Biochemist: The target is the copper-sensing transcriptional repressor CsoR from Bacillota.

Target sequence: MEKGLCDEARARIINRFRRIEGQARGIQRMLAEHQDCREIIGQISALKAAVENAGKAFLIDYVEKCLEEELARGGDYRKTLREALSLLLTSRLS

Starting antibody Fv, numbered sequentially along each chain: VH: EVKLLESGPGLVAPSESLSITCTISGFLLTDHDVSWIRQPPGKGLEWLGVITSQGYTNFNSLFKSRLSITRDNSKSQVFLEMDSLQTDDTAMYYCAKFDEDDNRLYWGQGTSVTVSS VL: EIVMTQSPKFMSTSIGDRVNITCKATQNVHELVTWYQQKPGQSPQALIFLADKQNTGVPARFTGSGSGTDFTLTINNVKSEDLADYFCLQTYEYPLTFGSGTKLEIK

Predicted complex (target, then binder):
Amino acid sequence: MEKGLCDEARARIINRFRRIEGQARGIQRMLAEHQDCREIIGQISALKAAVENAGKAFLIDYVEKCLEEELARGGDYRKTLREALSLLLTSRLS
Amino acid sequence: EVKLLESGPGLVAPSESLSITCTISGFLLTDHDVSWIRQPPGKGLEWLGVITSQGYTNFNSLFKSRLSITRDNSKSQVFLEMDSLQTDDTAMYYCAKFDEDDNRLYWGQGTSVTVSS
Amino acid sequence: EIVMTQSPKFMSTSIGDRVNITCKATQNVHELVTWYQQKPGQSPQALIFLADKQNTGVPARFTGSGSGTDFTLTINNVKSEDLADYFCLQTYEYPLTFGSGTKLEIK
């Protein structure tokens, strides 16, 4: 059974955001239960990290796709790699 | 290759404390959540708690008052502490890494803990 | 917390049969369910992850289906080595929660 080039990567990113949704619901529950503020802030920090990691995973998948396409066309993959690294280094996801 | 190995005391007297060490390799504790899970003999699996990649903890409410989970990132170790053990705390104890891409746990082999006089 | 209600609790079957084990979640967990096999004296081993993805090395006769709240593990052509306990796990949110288990016995 064959999948499109992006289907598996897209599914992984979607599933990361589904877990992020669950984390957010967990924070709502902690607030409703009047749990300790430091514990709630801890879970908010974990949620922020999960979003940043999902963004990094998306960028990595995007860069891989771009490099594969450039190699298939016989294009200048070095320029594409340089551009991808620049994006990763300047992103505020890390 | 992801590996987790639990090391515990084996036998603990009632009312004493349990301390188990999970030594990991193949991943960074700052990148992945690590959960503790136990299985009493002949019973189902019980999730005890987690230490997140950011170092924050979340505990099963039934055990929260007796549990502590900490870590040492430089030694690649996660620690489970449980107080006031009773005979019904006899179980296999596992640590497990959560993988965000597969959305599943990768388990250690477990360590047996018996609470007996 | 999300409760995973697993059924049946016990199943006795014959070699060659088809077995269905179900888990029902109290809330939408999308596809974030893993099925485990635990043989006597062993730790749990993942069979199916993300509701329907087969783990490496798992025989094709094990399949998973479902999404949202209703999930099924199917064992086709049951073999004697399938004597085990089977569990579902949701990984949508903490606390992580397991189904109560199904003991599969072979006649």

Structural biologist: All structures and binding effects here are computed estimates, untested by experiment.

Biochemist: The first candidate makes heavy Y56R and light L32N. In CDR-H2, Tyr56 lies against the target's Gly42 and Ser45, and in CDR-L1, Leu32 against its Asn15 and Arg18. Would these changes strengthen the predicted grip?

Structural biologist: No, they weaken it greatly, and the model cannot place the antibody reliably. Losing two packing groups may be responsible, or adding positive charge against an arginine-rich target.

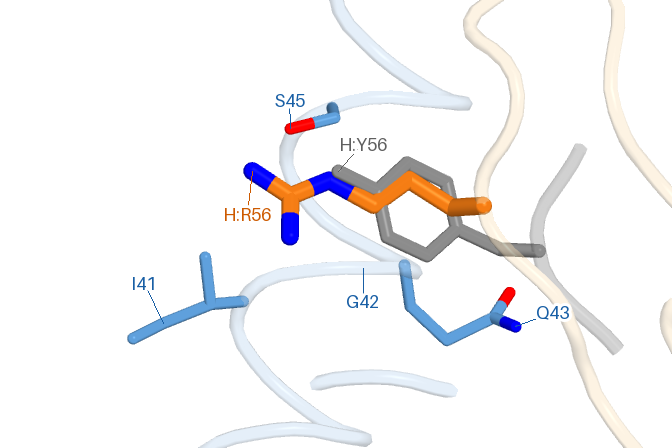
Heavy Y56R near the target's Gly42 and Ser45, with the old side chain gray, the new one orange and target residues blue. Throughout, dashed lines are the polar contacts of just the one model drawn; the discussion ignores those that don't recur across predictions.

Biochemist: Does modelled binding survive heavy Y56F with light Y92T? In CDR-L3, Tyr92 rests on the target's Arg18, Glu21 and Gly22 and hydrogen-bonds to Glu21.

Structural biologist: Yes, about intact, so the starting design stays. Phe56 keeps the tyrosine's packing, suggesting the hydroxyl is dispensable. Thr92 gives up the ring's contacts but hydrogen-bonds to the target's Arg25, which may compensate.

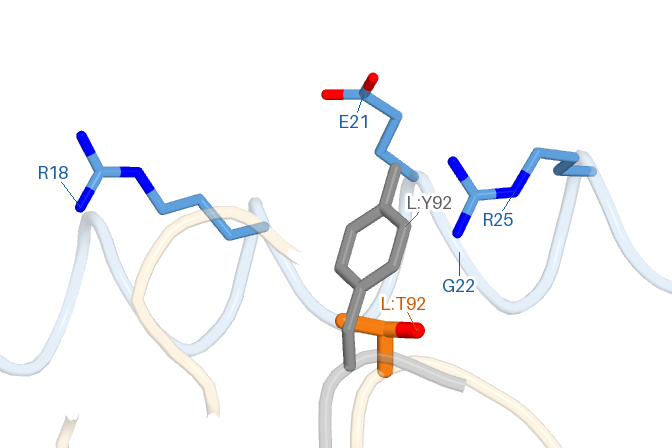
Light Y92T beside the target's Arg18, Glu21, Gly22 and Arg25.

Biochemist: Heavy Thr52 only grazes the target's Ala46. Is predicted binding lower or higher after T52S?

Structural biologist: Essentially the same, and the change is not kept. Serine makes no lasting contact, but the missing methyl probably contributed little.

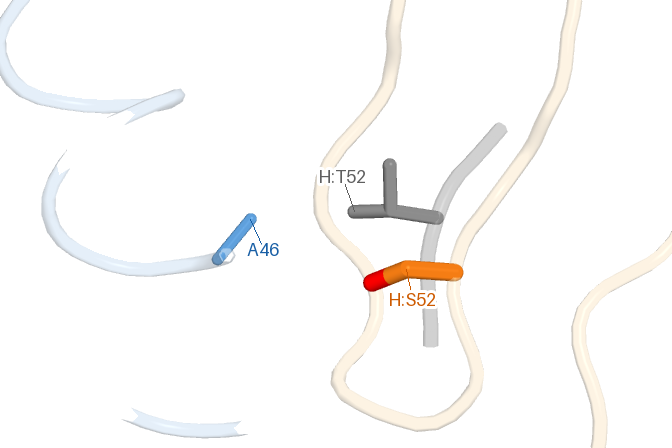
Heavy T52S near the target's Ala46.

Biochemist: In CDR-H3, heavy Asp101 touches the target's Arg12 and forms a salt bridge with Arg16. Light Tyr94's backbone hydrogen-bonds to the target's Arg29. Would heavy D101F with light Y94D tighten the modelled hold?

Structural biologist: Yes, and this becomes the best design so far. Phe101 lies on Arg12, giving up the salt bridge, while Asp94 keeps the backbone bond and pairs with the target's Arg19. Arginine suits both aromatic rings and carboxylates, so either change could be helping.

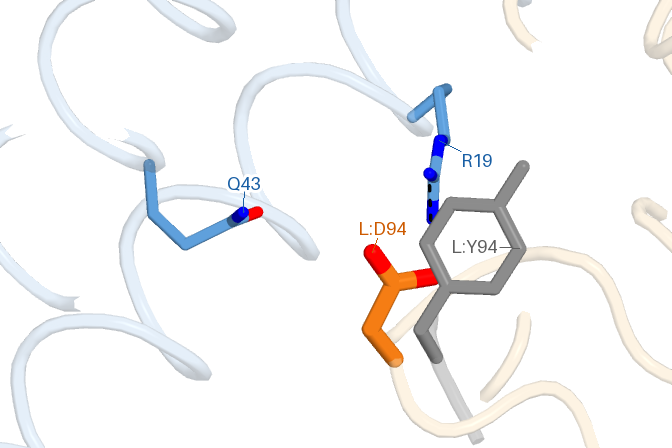
Light Y94D with the target's Arg19 and Gln43.

Biochemist: Does predicted binding come through light Y92F and D94G intact? Tyr92 now covers the target's Arg18, Glu21, Gly22 and Arg25 and hydrogen-bonds to Glu21 and Arg19, while Asp94 holds Arg19 and Arg29.

Structural biologist: No, it weakens, so both are dropped. Phe92 keeps the packing without the hydrogen bonds, and Gly94 makes no stable contact. Those lost polar links are the likely cost.

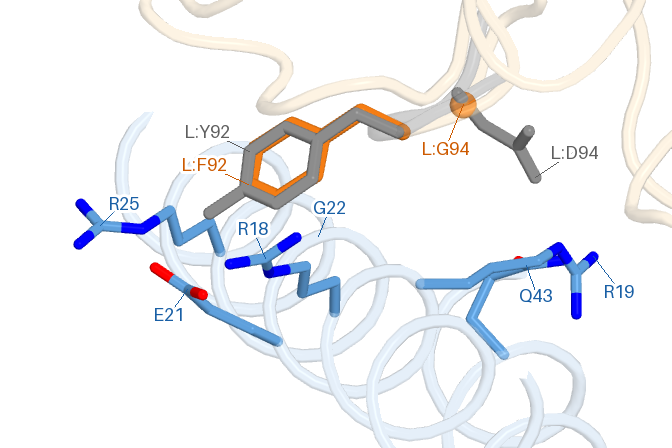
Light Y92F and D94G around the target's Arg19, Glu21 and Arg25.

Biochemist: Heavy Glu100 now pairs with the target's Arg16 and hydrogen-bonds to its Asn53, while heavy Asp102 has no regular partner. Is computed binding lower or higher after E100Y and D102S?

Structural biologist: Much lower. Tyr100 leans on Arg16 and Arg19 but replaces neither polar link, and Ser102 stays unengaged. Removing two negative charges near these arginines probably hurts.

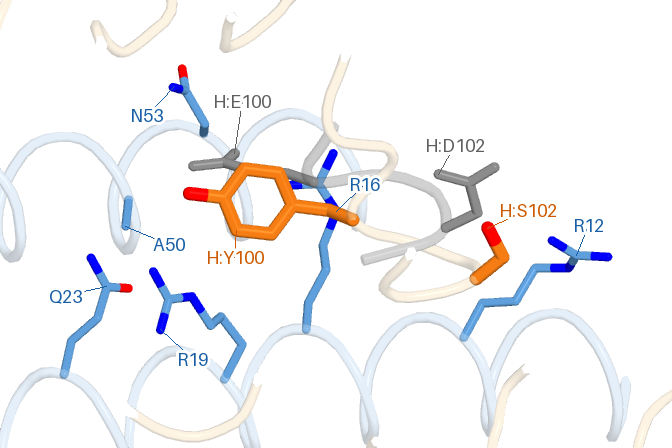
Heavy E100Y and D102S near the target's Arg16, Arg19 and Asn53.

Biochemist: Would heavy Y56Q alone, replacing the ring on the target's Gly42 and Ser45, strengthen predicted binding?

Structural biologist: No, it loosens the grip. Gln56 touches Gly42 but loses Ser45, and heavy Glu100 loses its bond to the target's Asn53. The flexible amide seems to fit this patch less well.

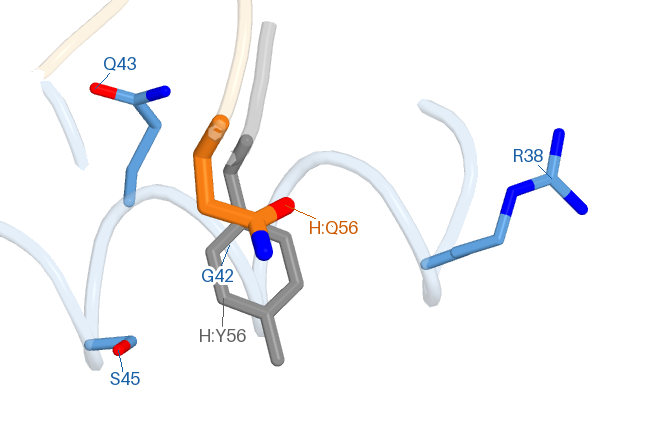
Heavy Y56Q beside the target's Gly42 and Ser45.

Biochemist: Heavy Asn103 just brushes the target's Asn15 and Arg19, and light Tyr92 spans its Arg18 to Arg25 stretch. Does modelled binding survive heavy N103E with light Y92H?

Structural biologist: No, it falls sharply. No dependable binding arrangement emerges, so contacts cannot show which change is responsible.

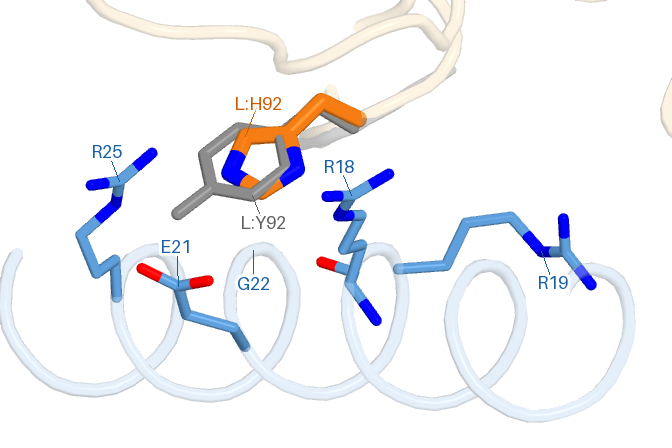
Light Y92H near the target's Arg18, Glu21 and Arg25.

Biochemist: Light Glu93 lies along the target's Gly22, Arg25 and Gly26 and forms a salt bridge with Arg29. Is predicted binding lower or higher after light E93D plus D102Y at the unengaged heavy Asp102?

Structural biologist: Far lower, again without a trustworthy complex. Aspartate may be too short here, or tyrosine may disturb CDR-H3, but both are guesses.

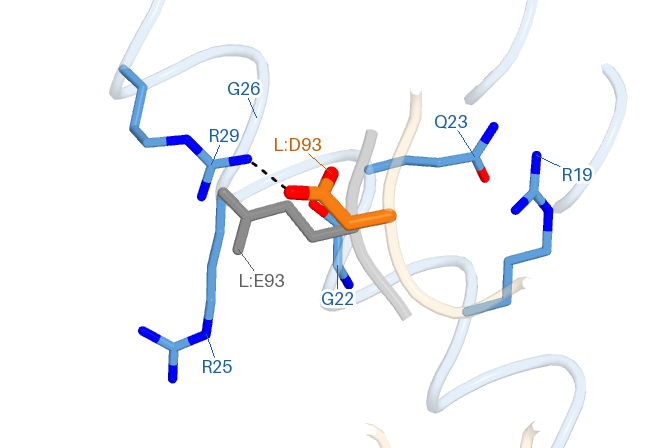
Light E93D near the target's Gly22, Arg25 and Arg29.

Biochemist: Light His30 touches the target's Arg18 and hydrogen-bonds to its Glu21. Would light H30Y with E93Q, at that same Arg29-paired glutamate, improve the computed grip?

Structural biologist: Yes, and both enter the best design so far. Tyr30 keeps the hydrogen bond and packs against both Arg18 and Glu21. Gln93 trades the salt bridge for a bond to the target's Gly22 backbone, and light Asp94 gains bonds to its Gln23. The fit looks closer, though credit cannot be divided.

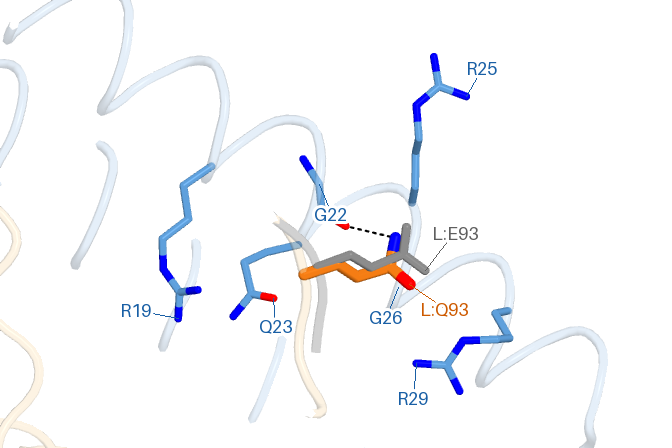
Light E93Q near the target's Gly22, Gly26 and Arg29.

Biochemist: Does predicted binding withstand heavy Y56D, at the tyrosine on the target's Gly42 and Ser45?

Structural biologist: Yes, essentially unchanged, so tyrosine stays. Asp56 touches Gly42 and hydrogen-bonds to Ser45. Engaging both residues, which glutamine fails to do, may matter more than having a ring.

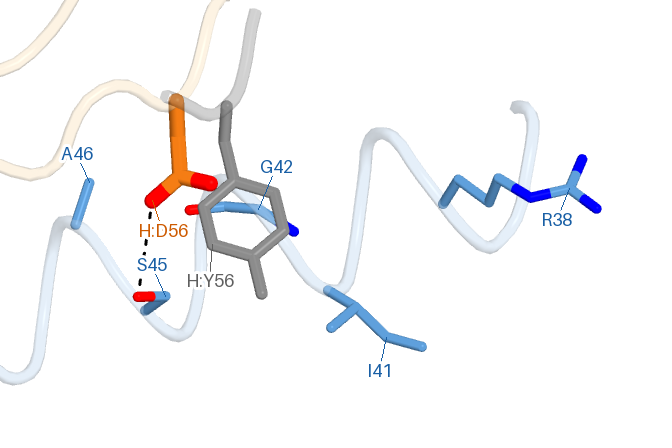
Heavy Y56D beside the target's Gly42 and Ser45.

Biochemist: Heavy Phe98 rests on the target's Arg19, and heavy Phe101 on its Arg12. Is modelled binding lower or higher after F98K and F101Y?

Structural biologist: Much lower. Tyr101 preserves the Arg12 contact, but Lys98 puts a positive charge beside Arg19. Repulsion is the likelier cause, though the changes come together.

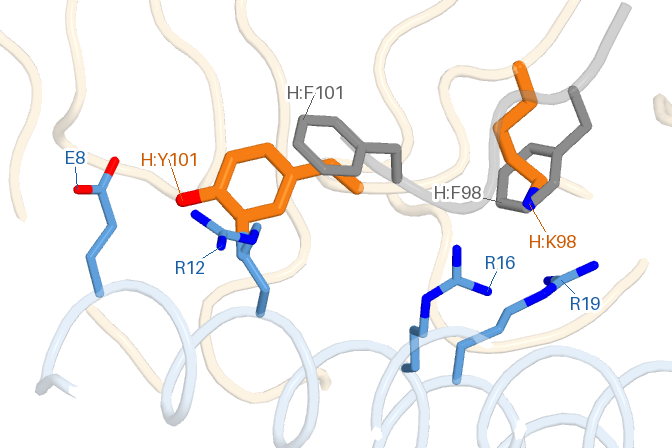
Heavy F98K and F101Y near the target's Arg12 and Arg19.

Biochemist: Would heavy N103M, at the asparagine skimming the target's Asn15 and Arg19, strengthen the predicted hold?

Structural biologist: Yes, and it joins the best design so far. Met103 packs against Asn15, Arg16 and Arg19. Its longer, nonpolar side chain probably fills space along the arginines' hydrocarbon stems.

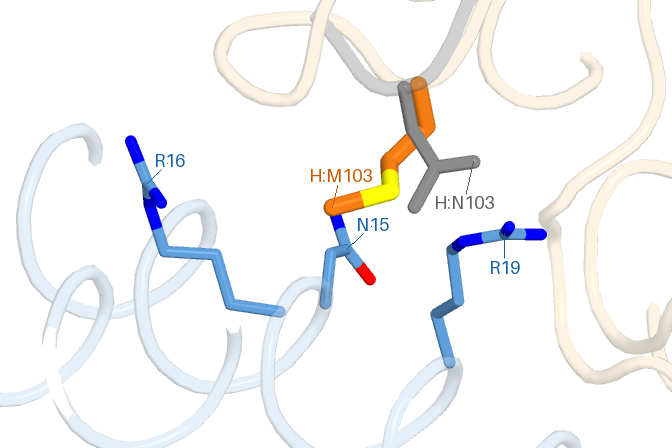
Heavy N103M among the target's Asn15, Arg16 and Arg19.

Biochemist: Light Glu31 forms a salt bridge with the target's Arg18, and light Leu96 hardly reaches its Arg19. Does computed binding survive E31L and L96S?

Structural biologist: No, it weakens greatly. Both new residues only graze those arginines, and light Tyr92 loses its bond to the target's Glu21. The missing salt bridge is a likely cause, though serine may also unsettle CDR-L3.

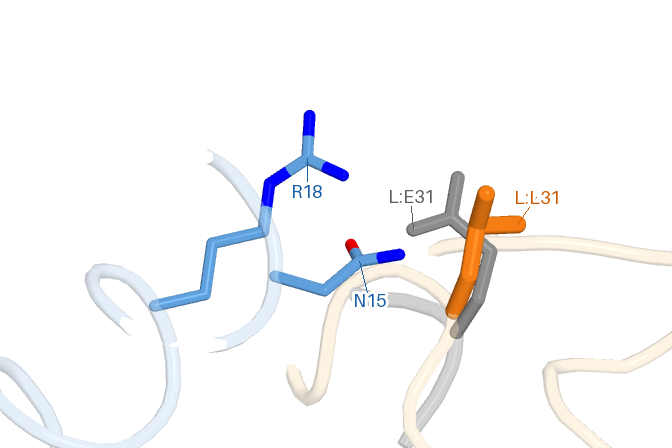
Light E31L beside the target's Asn15 and Arg18.

Biochemist: Heavy Thr57 scarcely meets the target's Glu39, and heavy Asn58 rests on its Gln43. Is predicted binding lower or higher after T57K and N58T?

Structural biologist: Neither, so they are not kept. Lys57 forms no salt bridge with Glu39, and Thr58 swaps packing for a hydrogen bond to Gln43, apparently an even trade.

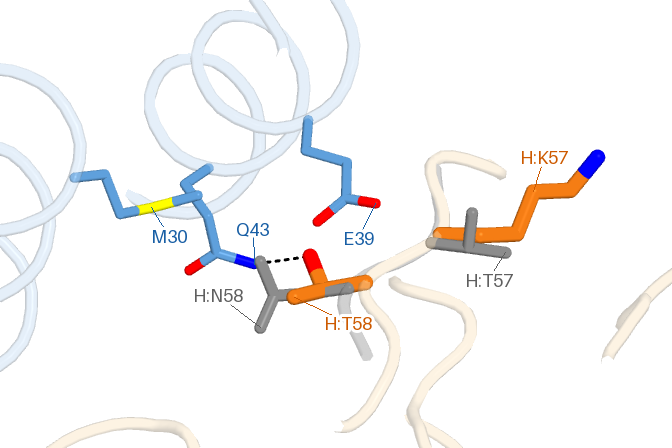
Heavy T57K and N58T near the target's Glu39 and Gln43.

Biochemist: Which design is best overall?

Structural biologist: The one carrying heavy D101F and N103M with light H30Y, E93Q and Y94D. It is predicted to bind far better than the start, with moderate confidence in its interface.

Final sequence: VH: EVKLLESGPGLVAPSESLSITCTISGFLLTDHDVSWIRQPPGKGLEWLGVITSQGYTNFNSLFKSRLSITRDNSKSQVFLEMDSLQTDDTAMYYCAKFDEFDMRLYWGQGTSVTVSS VL: EIVMTQSPKFMSTSIGDRVNITCKATQNVYELVTWYQQKPGQSPQALIFLADKQNTGVPARFTGSGSGTDFTLTINNVKSEDLADYFCLQTYQDPLTFGSGTKLEIK

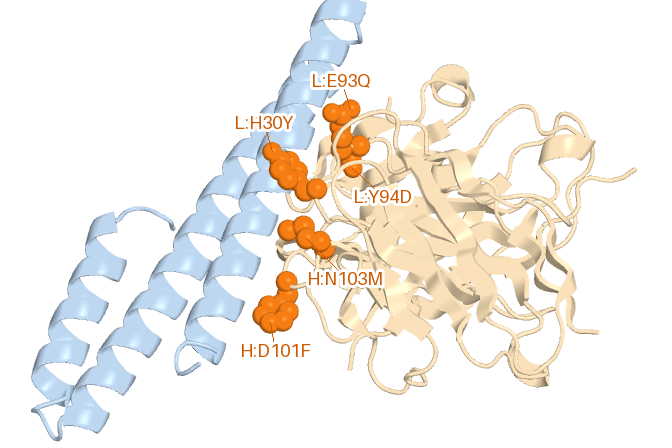
The final complex, with the target pale blue, the binder pale orange and side chains differing from the start as orange spheres.

Biochemist: What does this target want from a binder?

Structural biologist: The predictions favor meeting its arginine-rich helix with both acids and broad packing groups. Heavy Glu100, light Glu31 and light Asp94 pair with the target's Arg16, Arg18 and Arg19, respectively, while heavy Phe98, Phe101 and Met103 and light Leu32 pack along the Arg12 to Arg19 face. Light Tyr30 and Tyr92 supply rings and hydrogen bonds at the target's Glu21, and light Gln93 offers an amide to its Gly22 backbone. Heavy position 56 does best with a side chain engaging both Gly42 and Ser45 of the target.

The predictions argue against positive charge beside Arg19 and against removing those three acids, though that evidence comes from paired changes. Extra negative charge is no guarantee, since heavy position 103 benefits from nonpolar packing.